# Designing an antibody against a RelE/ParE family toxin

The target is a type II toxin-antitoxin system RelE/ParE family toxin from Actinomycetes.

Target sequence: MPERQIRFPEQAWQQVEALPQRLRWTVQRAIFHLLDEPVPTLADPFPPGDPLPGAYELHLPADGVTIWYVVTPHDGNEVISIQLVRVDT

Starting antibody Fv, numbered sequentially along each chain: VH: EVQLVQSGAEVKKPGESLKISCKGSGYDITDHAIGWVRQMPGEGLEWLGIIEPYYSEAKYSPSFQGQVTISVDKSINTAYLHWSSLKASDTAMYFCARIAVPIEPDGSVTFLFDPWGQGTLVTVSS VL: EIQMTQSPSTLSASVGDRVTITCRASQSLDTNLAWYQQKPGKAPKLLIYKASTLQSGVPSRFSASGSGTEFTLTISGLQPDDFATYYCQQALNTNFAFGQGTKVEIK

Co-folded model of the target and the binder:
Amino acid sequence: MPERQIRFPEQAWQQVEALPQRLRWTVQRAIFHLLDEPVPTLADPFPPGDPLPGAYELHLPADGVTIWYVVTPHDGNEVISIQLVRVDT
Amino acid sequence: EVQLVQSGAEVKKPGESLKISCKGSGYDITDHAIGWVRQMPGEGLEWLGIIEPYYSEAKYSPSFQGQVTISVDKSINTAYLHWSSLKASDTAMYFCARIAVPIEPDGSVTFLFDPWGQGTLVTVSS
Amino acid sequence: EIQMTQSPSTLSASVGDRVTITCRASQSLDTNLAWYQQKPGKAPKLLIYKASTLQSGVPSRFSASGSGTEFTLTISGLQPDDFATYYCQQALNTNFAFGQGTKVEIK
Repeated sequence: MPERQIRFPEQAWQQVEALPQRLRWTVQRAIFHLLDEPVPTLADPFPPGDPLPGAYELHLPADGVTIWYVVTPHDGNEVISIQLVRVDT
Repeated sequence: EVQLVQSGAEVKKPGESLKISCKGSGYDITDHAIGWVRQMPGEGLEWLGIIEPYYSEAKYSPSFQGQVTISVDKSINTAYLHWSSLKASDTAMYFCARIAVPIEPDGSVTFLFDPWGQGTLVTVSS
Repeated sequence: EIQMTQSPSTLSASVGDRVTITCRASQSLDTNLAWYQQKPGKAPKLLIYKASTLQSGVPSRFSASGSGTEFTLTISGLQPDDFATYYCQQALNTNFAFGQGTKVEIK
């Protein structure tokens, strides 16, 4: 089984830092899920219609959050890069 | 202040069931995962499992899969470690800890045990 | 699963000594490594995270470094309060693993 890690590119990192505490906890919970199941049922290939390899959008409708992320191989393991956290209104 | 307070020491016989508790205070435990760590007498630390309490989803170390159950009662801010049938080899100190997940300026995410409960000594002997 | 190996297992030292503990991982952690201090009968305490960042309240005589698969914890000017067991922990993901521990003893 691959060992997975989470990374936040600079833009996404700044975005998470700016979130209210409740939504930062929502992102943390999503991280736990993605580490064990990188393509869960609520994730769709992204962008719609012409998805990039390894790119997904995780939908968390109960929390009003959508997370765009990319799963890439790294030395026989995987890196999950959180590209964007969108708060739905 | 965030604290984890564990239930008291237990002396049990093989085959008996046991449930030990870890009560959070100063925070809502549904906001963070709780991990359990075993320390056998004179030995090191061994990770047993974690529970993400918002969804009540437990993940176990492969070495302990099927041996214990981790659960949470959100209404009383408490996590549990449960044995249906204790063995003498379950004699150990058991710690709970909150899983802290800081996101560092370099974009990396790290997973830590902080704070820890005070420990619960479980002695299983015939 | 990532295997964590500490050396030495036991270390005898005097007050004032400089001691170094090494931790090796079977796979790269980048800088995702934590160190804990545990005194007899007590819970472990987070000492250092992200390989080199001191937790709040930890004395400056503690320092740590490393990345990838090799990490060190150094105590410069050992104090009586520092006689304890030290554990490294892979912190890359939730497949947690601890080193076997290094006991720092008097003399």

Every structure and outcome here is a computed prediction, not a laboratory measurement.

## Variant 1

Problem: Light D30 in CDR-L1 grazes target Q5 and R7. What does D30E do?

Solution: Predicted binding is essentially unchanged, so the starting design remains the current lead. The longer acid forms a salt bridge with target R7, but this brings no evident benefit.

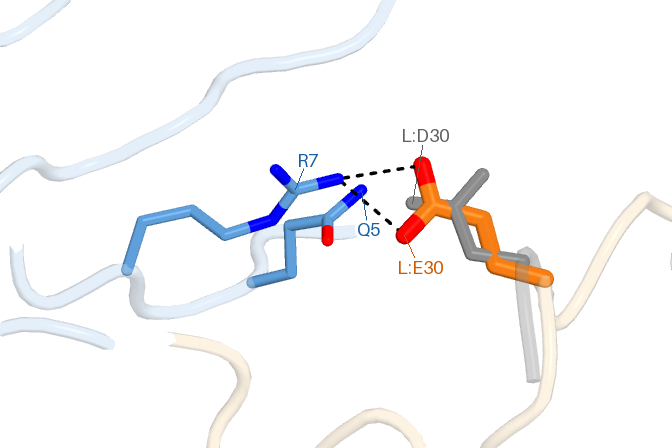
Light D30E near target Q5 and R7, with the old side chain gray, the new one orange and target residues blue. Only one of the repeated predictions is pictured each time, with dashes for its possible hydrogen bonds; the description keeps to bonds found in a majority of the models.

## Variant 2

Problem: Heavy H32 in CDR-H1 rests against target W25, light D30 grazes the target, and heavy A58 and T110 make no lasting contact. How do heavy H32N, A58P and T110S fare with light D30G?

Solution: The set is predicted to diminish binding and is dropped. Heavy N32 only brushes target W25 and Q28, and the other new residues make no stable contact. Losing the ring against W25 may contribute.

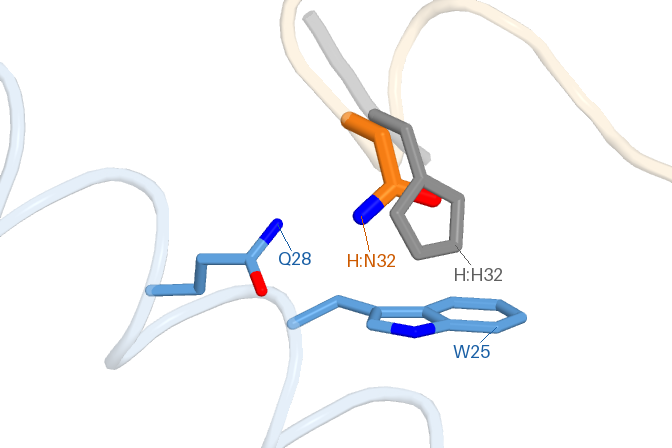
Heavy H32N with target W25 and Q28.

## Variant 3

Problem: Light T94 in CDR-L3 touches target F32, heavy P105 in CDR-H3 skims target W13, and heavy I34 has no steady partner. What follows from heavy I34L and P105R with light D30G and T94I?

Solution: A large predicted loss rules this variant out. Heavy R105 lies against target W13 and light I94 reaches F32 and L35, while heavy K59 and light N93 lose their packing with target D36 and L35, respectively. The contacts single out no culprit.

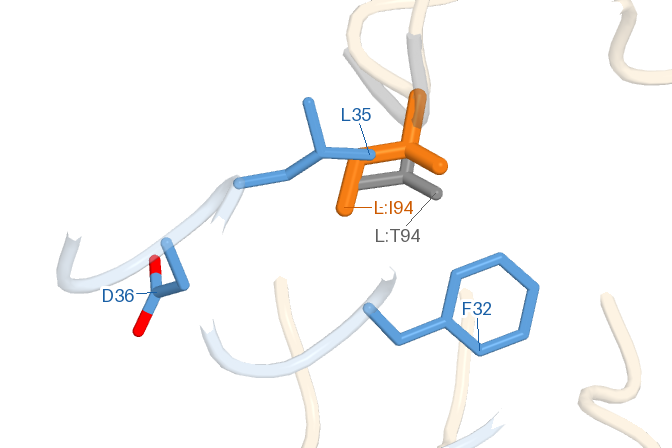
Light T94I with target F32, L35 and D36.

## Variant 4

Problem: Light L92 in CDR-L3 leans on target Q5. What is the effect of L92E alone?

Solution: It is predicted to be severely damaging and is discarded. The complex cannot be modelled reliably, so new contacts are unknown. A charge probably suits this spot poorly, since it would have to shed water to lie where leucine does.

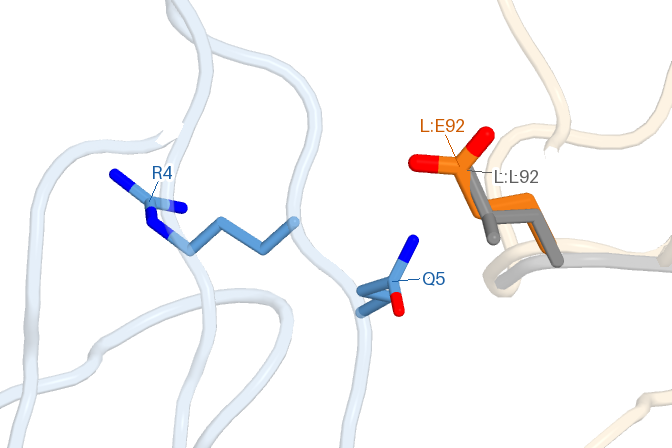
Light L92E with target R4 and Q5.

## Variant 5

Problem: Again starting from light L92 against target Q5 and heavy P105 at the edge of target W13, what do light L92M and heavy P105R do?

Solution: The pair is predicted to boost binding and becomes the current lead. Light M92 keeps the Q5 contact, and heavy R105 only skims W13. Flexible, nonpolar methionine may fit better, but the contacts hardly change and neither edit can claim the credit.

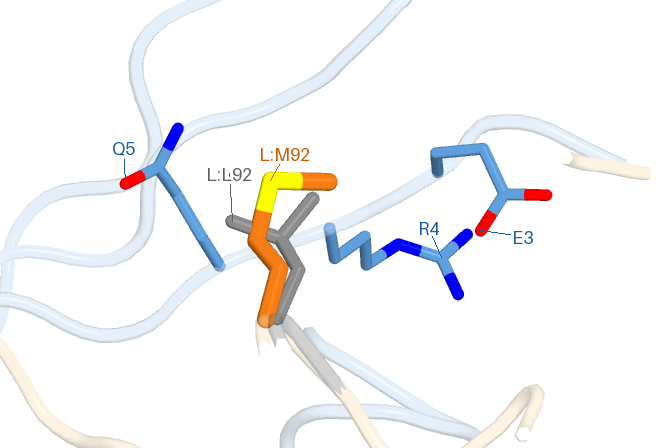
Light L92M with target E3, R4 and Q5.

## Variant 6

Problem: Heavy I103 in CDR-H3 sits against target F8 and W13, and light N95 in CDR-L3 hydrogen-bonds to target E3. Heavy S56 has no steady partner and light D30 is peripheral. How do heavy S56V and I103F fare with light D30S and N95S?

Solution: Predicted binding is much weaker, and the current lead stands. Heavy F103 meets target F8, V16 and I31 but leaves W13. Light S95 loses the E3 hydrogen bond, and heavy D31 loses one to target W25. The bulkier ring may shift the loop, and serine may be too short to hold E3.

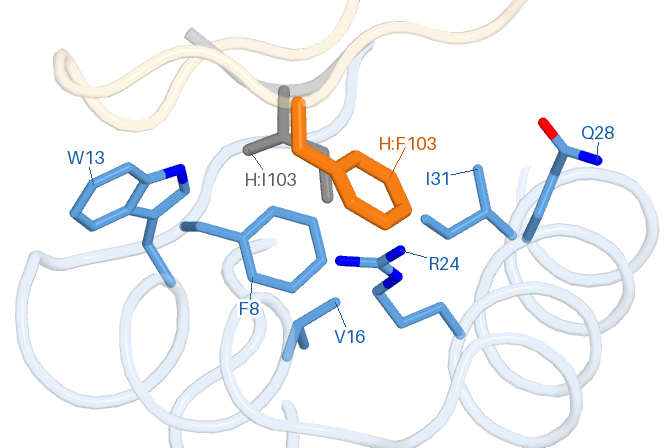
Heavy I103F with target F8, W13, V16, R24, Q28 and I31.

## Variant 7

Problem: Suppose heavy I103F and light D30S and N95S instead accompany light T94I, at a position touching target F32. What happens?

Solution: This set too is predicted to impair binding sharply and is dropped. No trustworthy pose emerges. The edits shared with variant 6 are the natural suspects, though none is tested alone.

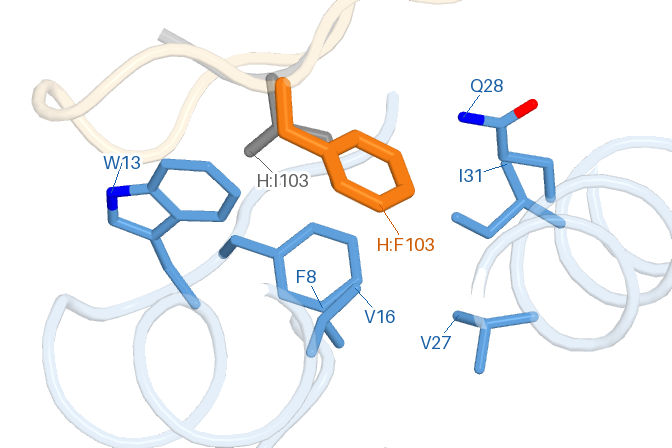
Heavy I103F with target F8, W13, V16, V27, Q28 and I31.

## Variant 8

Problem: In CDR-H3, heavy G107 makes a backbone hydrogen bond with target F8, and heavy V109 nestles against target I6 and F8. What do G107S and V109I do?

Solution: They bring a large predicted loss and are not kept. The F8 bond survives, and heavy I109 bonds to the target I6 backbone and reaches I31, which heavy F111 no longer touches. Heavy R105 gains a salt bridge with target E10, while heavy D106 bonds to E10's backbone but nears its like charge. The added bulk probably rearranges a closely fitted loop.

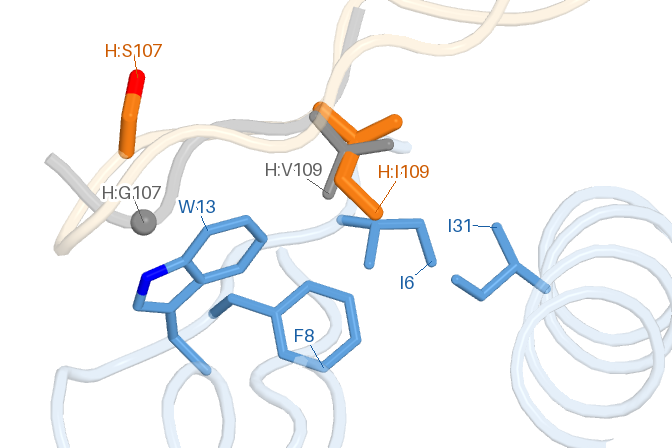
Heavy V109I and G107S with target I6, F8, W13 and I31.

## Variant 9

Problem: Heavy E57 in CDR-H2 brushes target H33, and heavy I103 touches target F8 and W13. How do E57V and I103P fare?

Solution: Predicted binding is weaker, so both are left behind. Heavy V57 makes no lasting contact, and P103 keeps W13 but loses F8, although heavy V109 gains a backbone bond to target I6. Position 103 may need to span both aromatic residues, which neither proline nor phenylalanine does in these models.

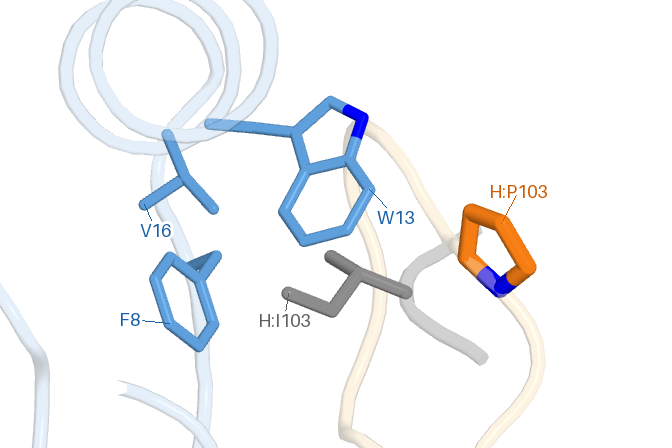
Heavy I103P with target F8, W13 and V16.

## Variant 10

Problem: Heavy Y54 in CDR-H2 lies against target R29, and heavy R105 skims target W13. What follows from Y54I and R105H?

Solution: The pair is predicted to diminish binding greatly and is set aside. Neither new residue holds a contact. Aromatic rings pair well with arginine's flat, charged end, so removing the tyrosine is a plausible cause, though R105H may contribute.

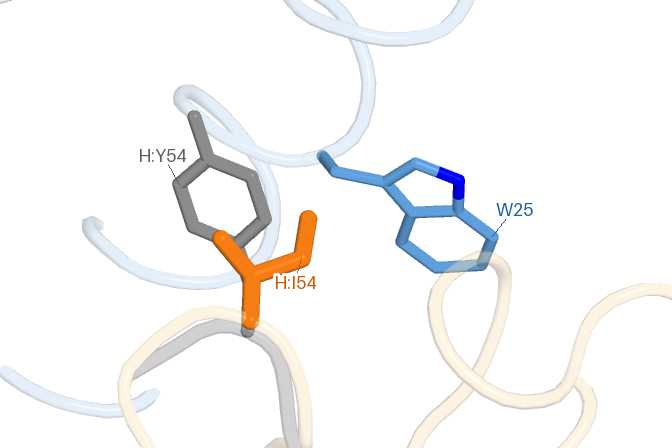
Heavy Y54I with target W25, the old binder laid onto the new pose.

## Variant 11

Problem: Heavy I99 in CDR-H3 touches target F32. Light N93 in CDR-L3 hydrogen-bonds to target E3 and the R4 backbone, and touches L35. What do heavy I99V and light N93R do?

Solution: They are predicted to be highly damaging and go no further. The binding pose is uncertain. Arginine probably cannot copy asparagine's short-range bonds, and valine may cover F32 less well.

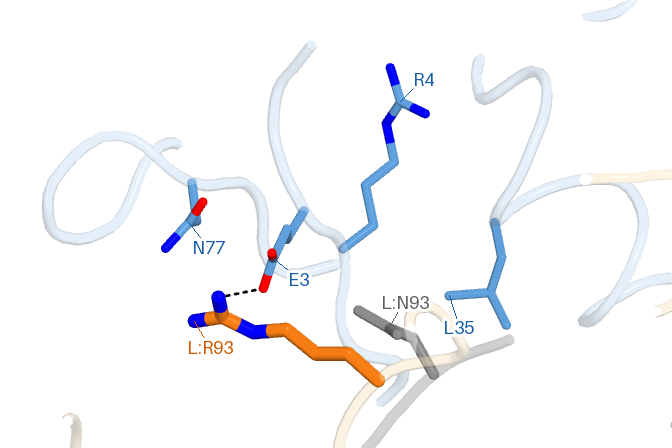
Light N93R with target E3, R4, L35 and N77.

## Variant 12

Problem: Heavy D31 in CDR-H1 touches and hydrogen-bonds to target W25, and heavy E52 in CDR-H2 lies against target R29. How do D31V and E52W fare?

Solution: Predicted binding is far weaker, with no dependable pose, and the current lead stays. Valine's side chain cannot hydrogen-bond, and tryptophan puts bulk where an acid complemented R29. Either could be responsible.

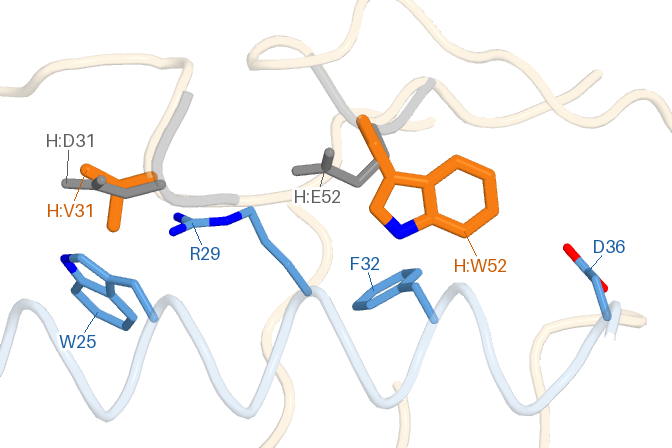
Heavy E52W and D31V with target W25, R29, F32 and D36, the variant laid onto the earlier design's pose.

## Variant 13

Problem: Heavy E52 adjoins target R29, and heavy V101 in CDR-H3 touches target Q28 and F32. What is the effect of E52Y with V101L?

Solution: Another large predicted loss results, and the pair is dropped. The modelled placement is unreliable. Both variants with a ring at heavy 52 fare badly, suggesting limited room or a need for the acid, but leucine might also crowd F32.

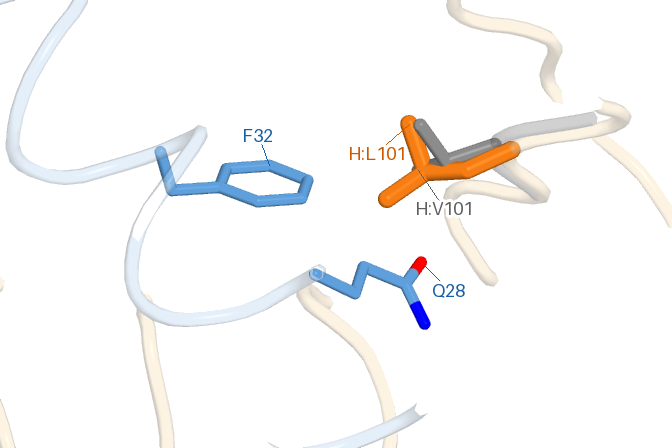
Heavy V101L with target Q28 and F32, the variant laid onto the earlier design's pose.

## Variant 14

Problem: Heavy V101 touches target Q28 and F32, heavy S108 grazes target I6, light D30 grazes target Q5 and R7, and light N95 bonds to target E3. What do heavy V101I and S108N do with light D30S and N95R?

Solution: They are predicted to impair binding and are not adopted. Light R95 forms a salt bridge with target E3, touches M1 and bonds to the P2 backbone. Heavy N108 bonds to target R7, and V109 to the I6 backbone. However, heavy I101 loses Q28 and light S30 loses contact. The new polar bonds may not repay the water they displace, but the cause is unclear.

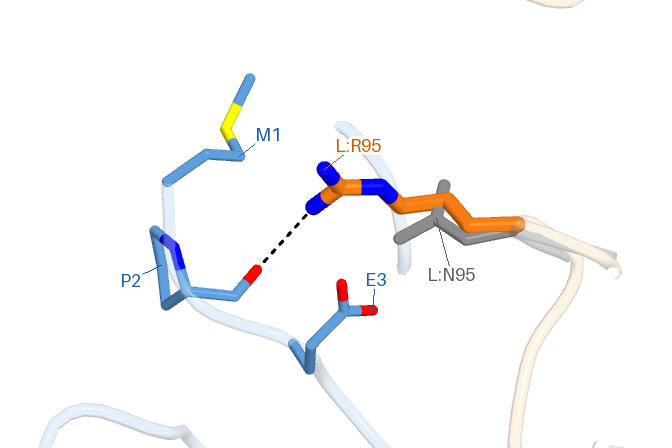
Light N95R with target M1, P2 and E3.

## Variant 15

Problem: Heavy E57 makes only glancing contact with target H33. What does E57F do alone?

Solution: It is predicted to improve binding and gives the new current lead. The ring settles against target D36, while heavy K59 loses its packing and salt bridge there. Phenylalanine likely covers surface that valine could not reach, and it removes an acid from near D36.

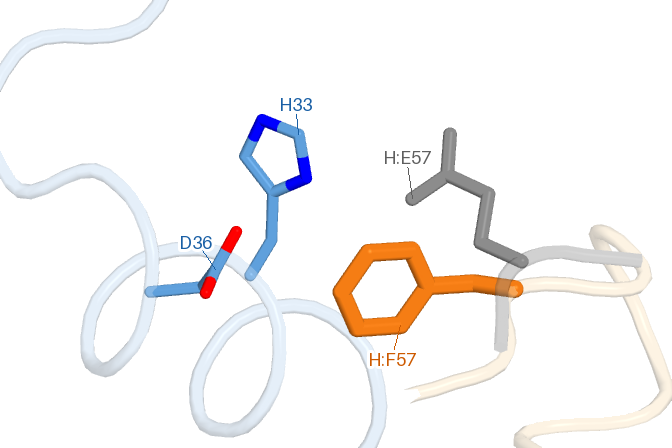
Heavy E57F with target H33 and D36.

## Variant 16

Problem: Heavy Y55 in CDR-H2 rests on target R29, light T94 touches target F32, and heavy P102 and T110 in CDR-H3 lack steady partners. How do heavy Y55D, P102K and T110N fare with light T94I?

Solution: The set is predicted to be advantageous and becomes the current lead. Heavy D55 hydrogen-bonds to target H33, light I94 covers F32 and L35, and heavy K59 regains its D36 salt bridge. Heavy K102 and N110 make no lasting contact, while heavy D31 and E104 lose backbone bonds to target Q28 and W13, respectively. The new contacts may help, but T94I also appears in two losing variants, so the gain belongs to the combination.

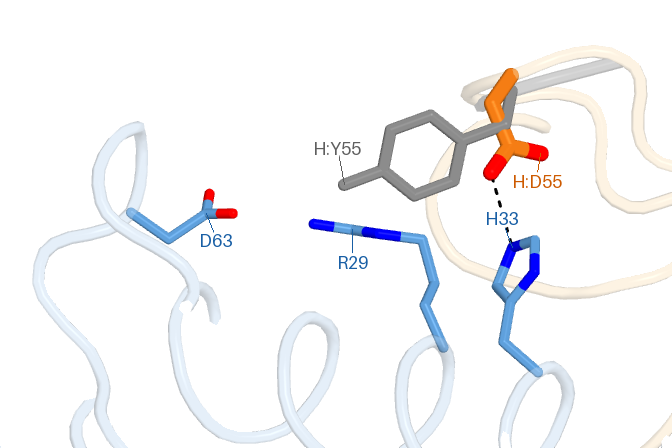
Heavy Y55D with target R29, H33 and D63.

## What does this target want?

Variant 16 is the best overall, with much stronger predicted binding than the start and a confidently modelled interface. It carries heavy Y55D, E57F, P102K, P105R and T110N, plus light L92M and T94I.

Final sequence: VH: EVQLVQSGAEVKKPGESLKISCKGSGYDITDHAIGWVRQMPGEGLEWLGIIEPYDSFAKYSPSFQGQVTISVDKSINTAYLHWSSLKASDTAMYFCARIAVKIERDGSVNFLFDPWGQGTLVTVSS VL: EIQMTQSPSTLSASVGDRVTITCRASQSLDTNLAWYQQKPGKAPKLLIYKASTLQSGVPSRFSASGSGTEFTLTISGLQPDDFATYYCQQAMNINFAFGQGTKVEIK

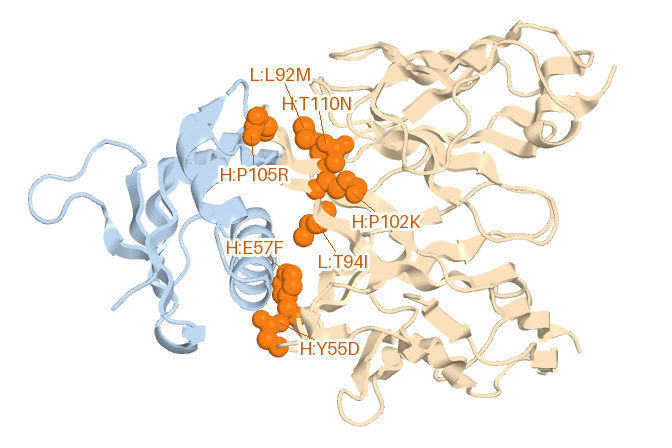
The final complex, with the target pale blue, the binder pale orange and side chains that differ from the start as orange spheres.

The predictions favor nonpolar cover for the target helix around F32, supplied by heavy A33, I50, I99, V101 and F111 and light I94. Along the same helix, they favor heavy D31 at target W25, acidic E52 and aromatic Y54 at R29, a hydrogen-bonding D55 at H33, and aromatic F57 and basic K59 at D36. Of the adopted edits, only E57F is tested alone.

Near the target's N-terminus, they favor a close-fitting CDR-H3, with heavy I103 and V109 against target F8 and G107 bonded to its backbone. The light chain does best with a nonpolar residue at 92 against target Q5 and asparagines at 93 and 95 for target E3.

The predictions argue against an acid at light 92 and, less certainly because these edits come in groups, against rings at heavy 52 or extra bulk at heavy 101, 103, 107 and 109. An added salt bridge does not by itself ensure a predicted gain.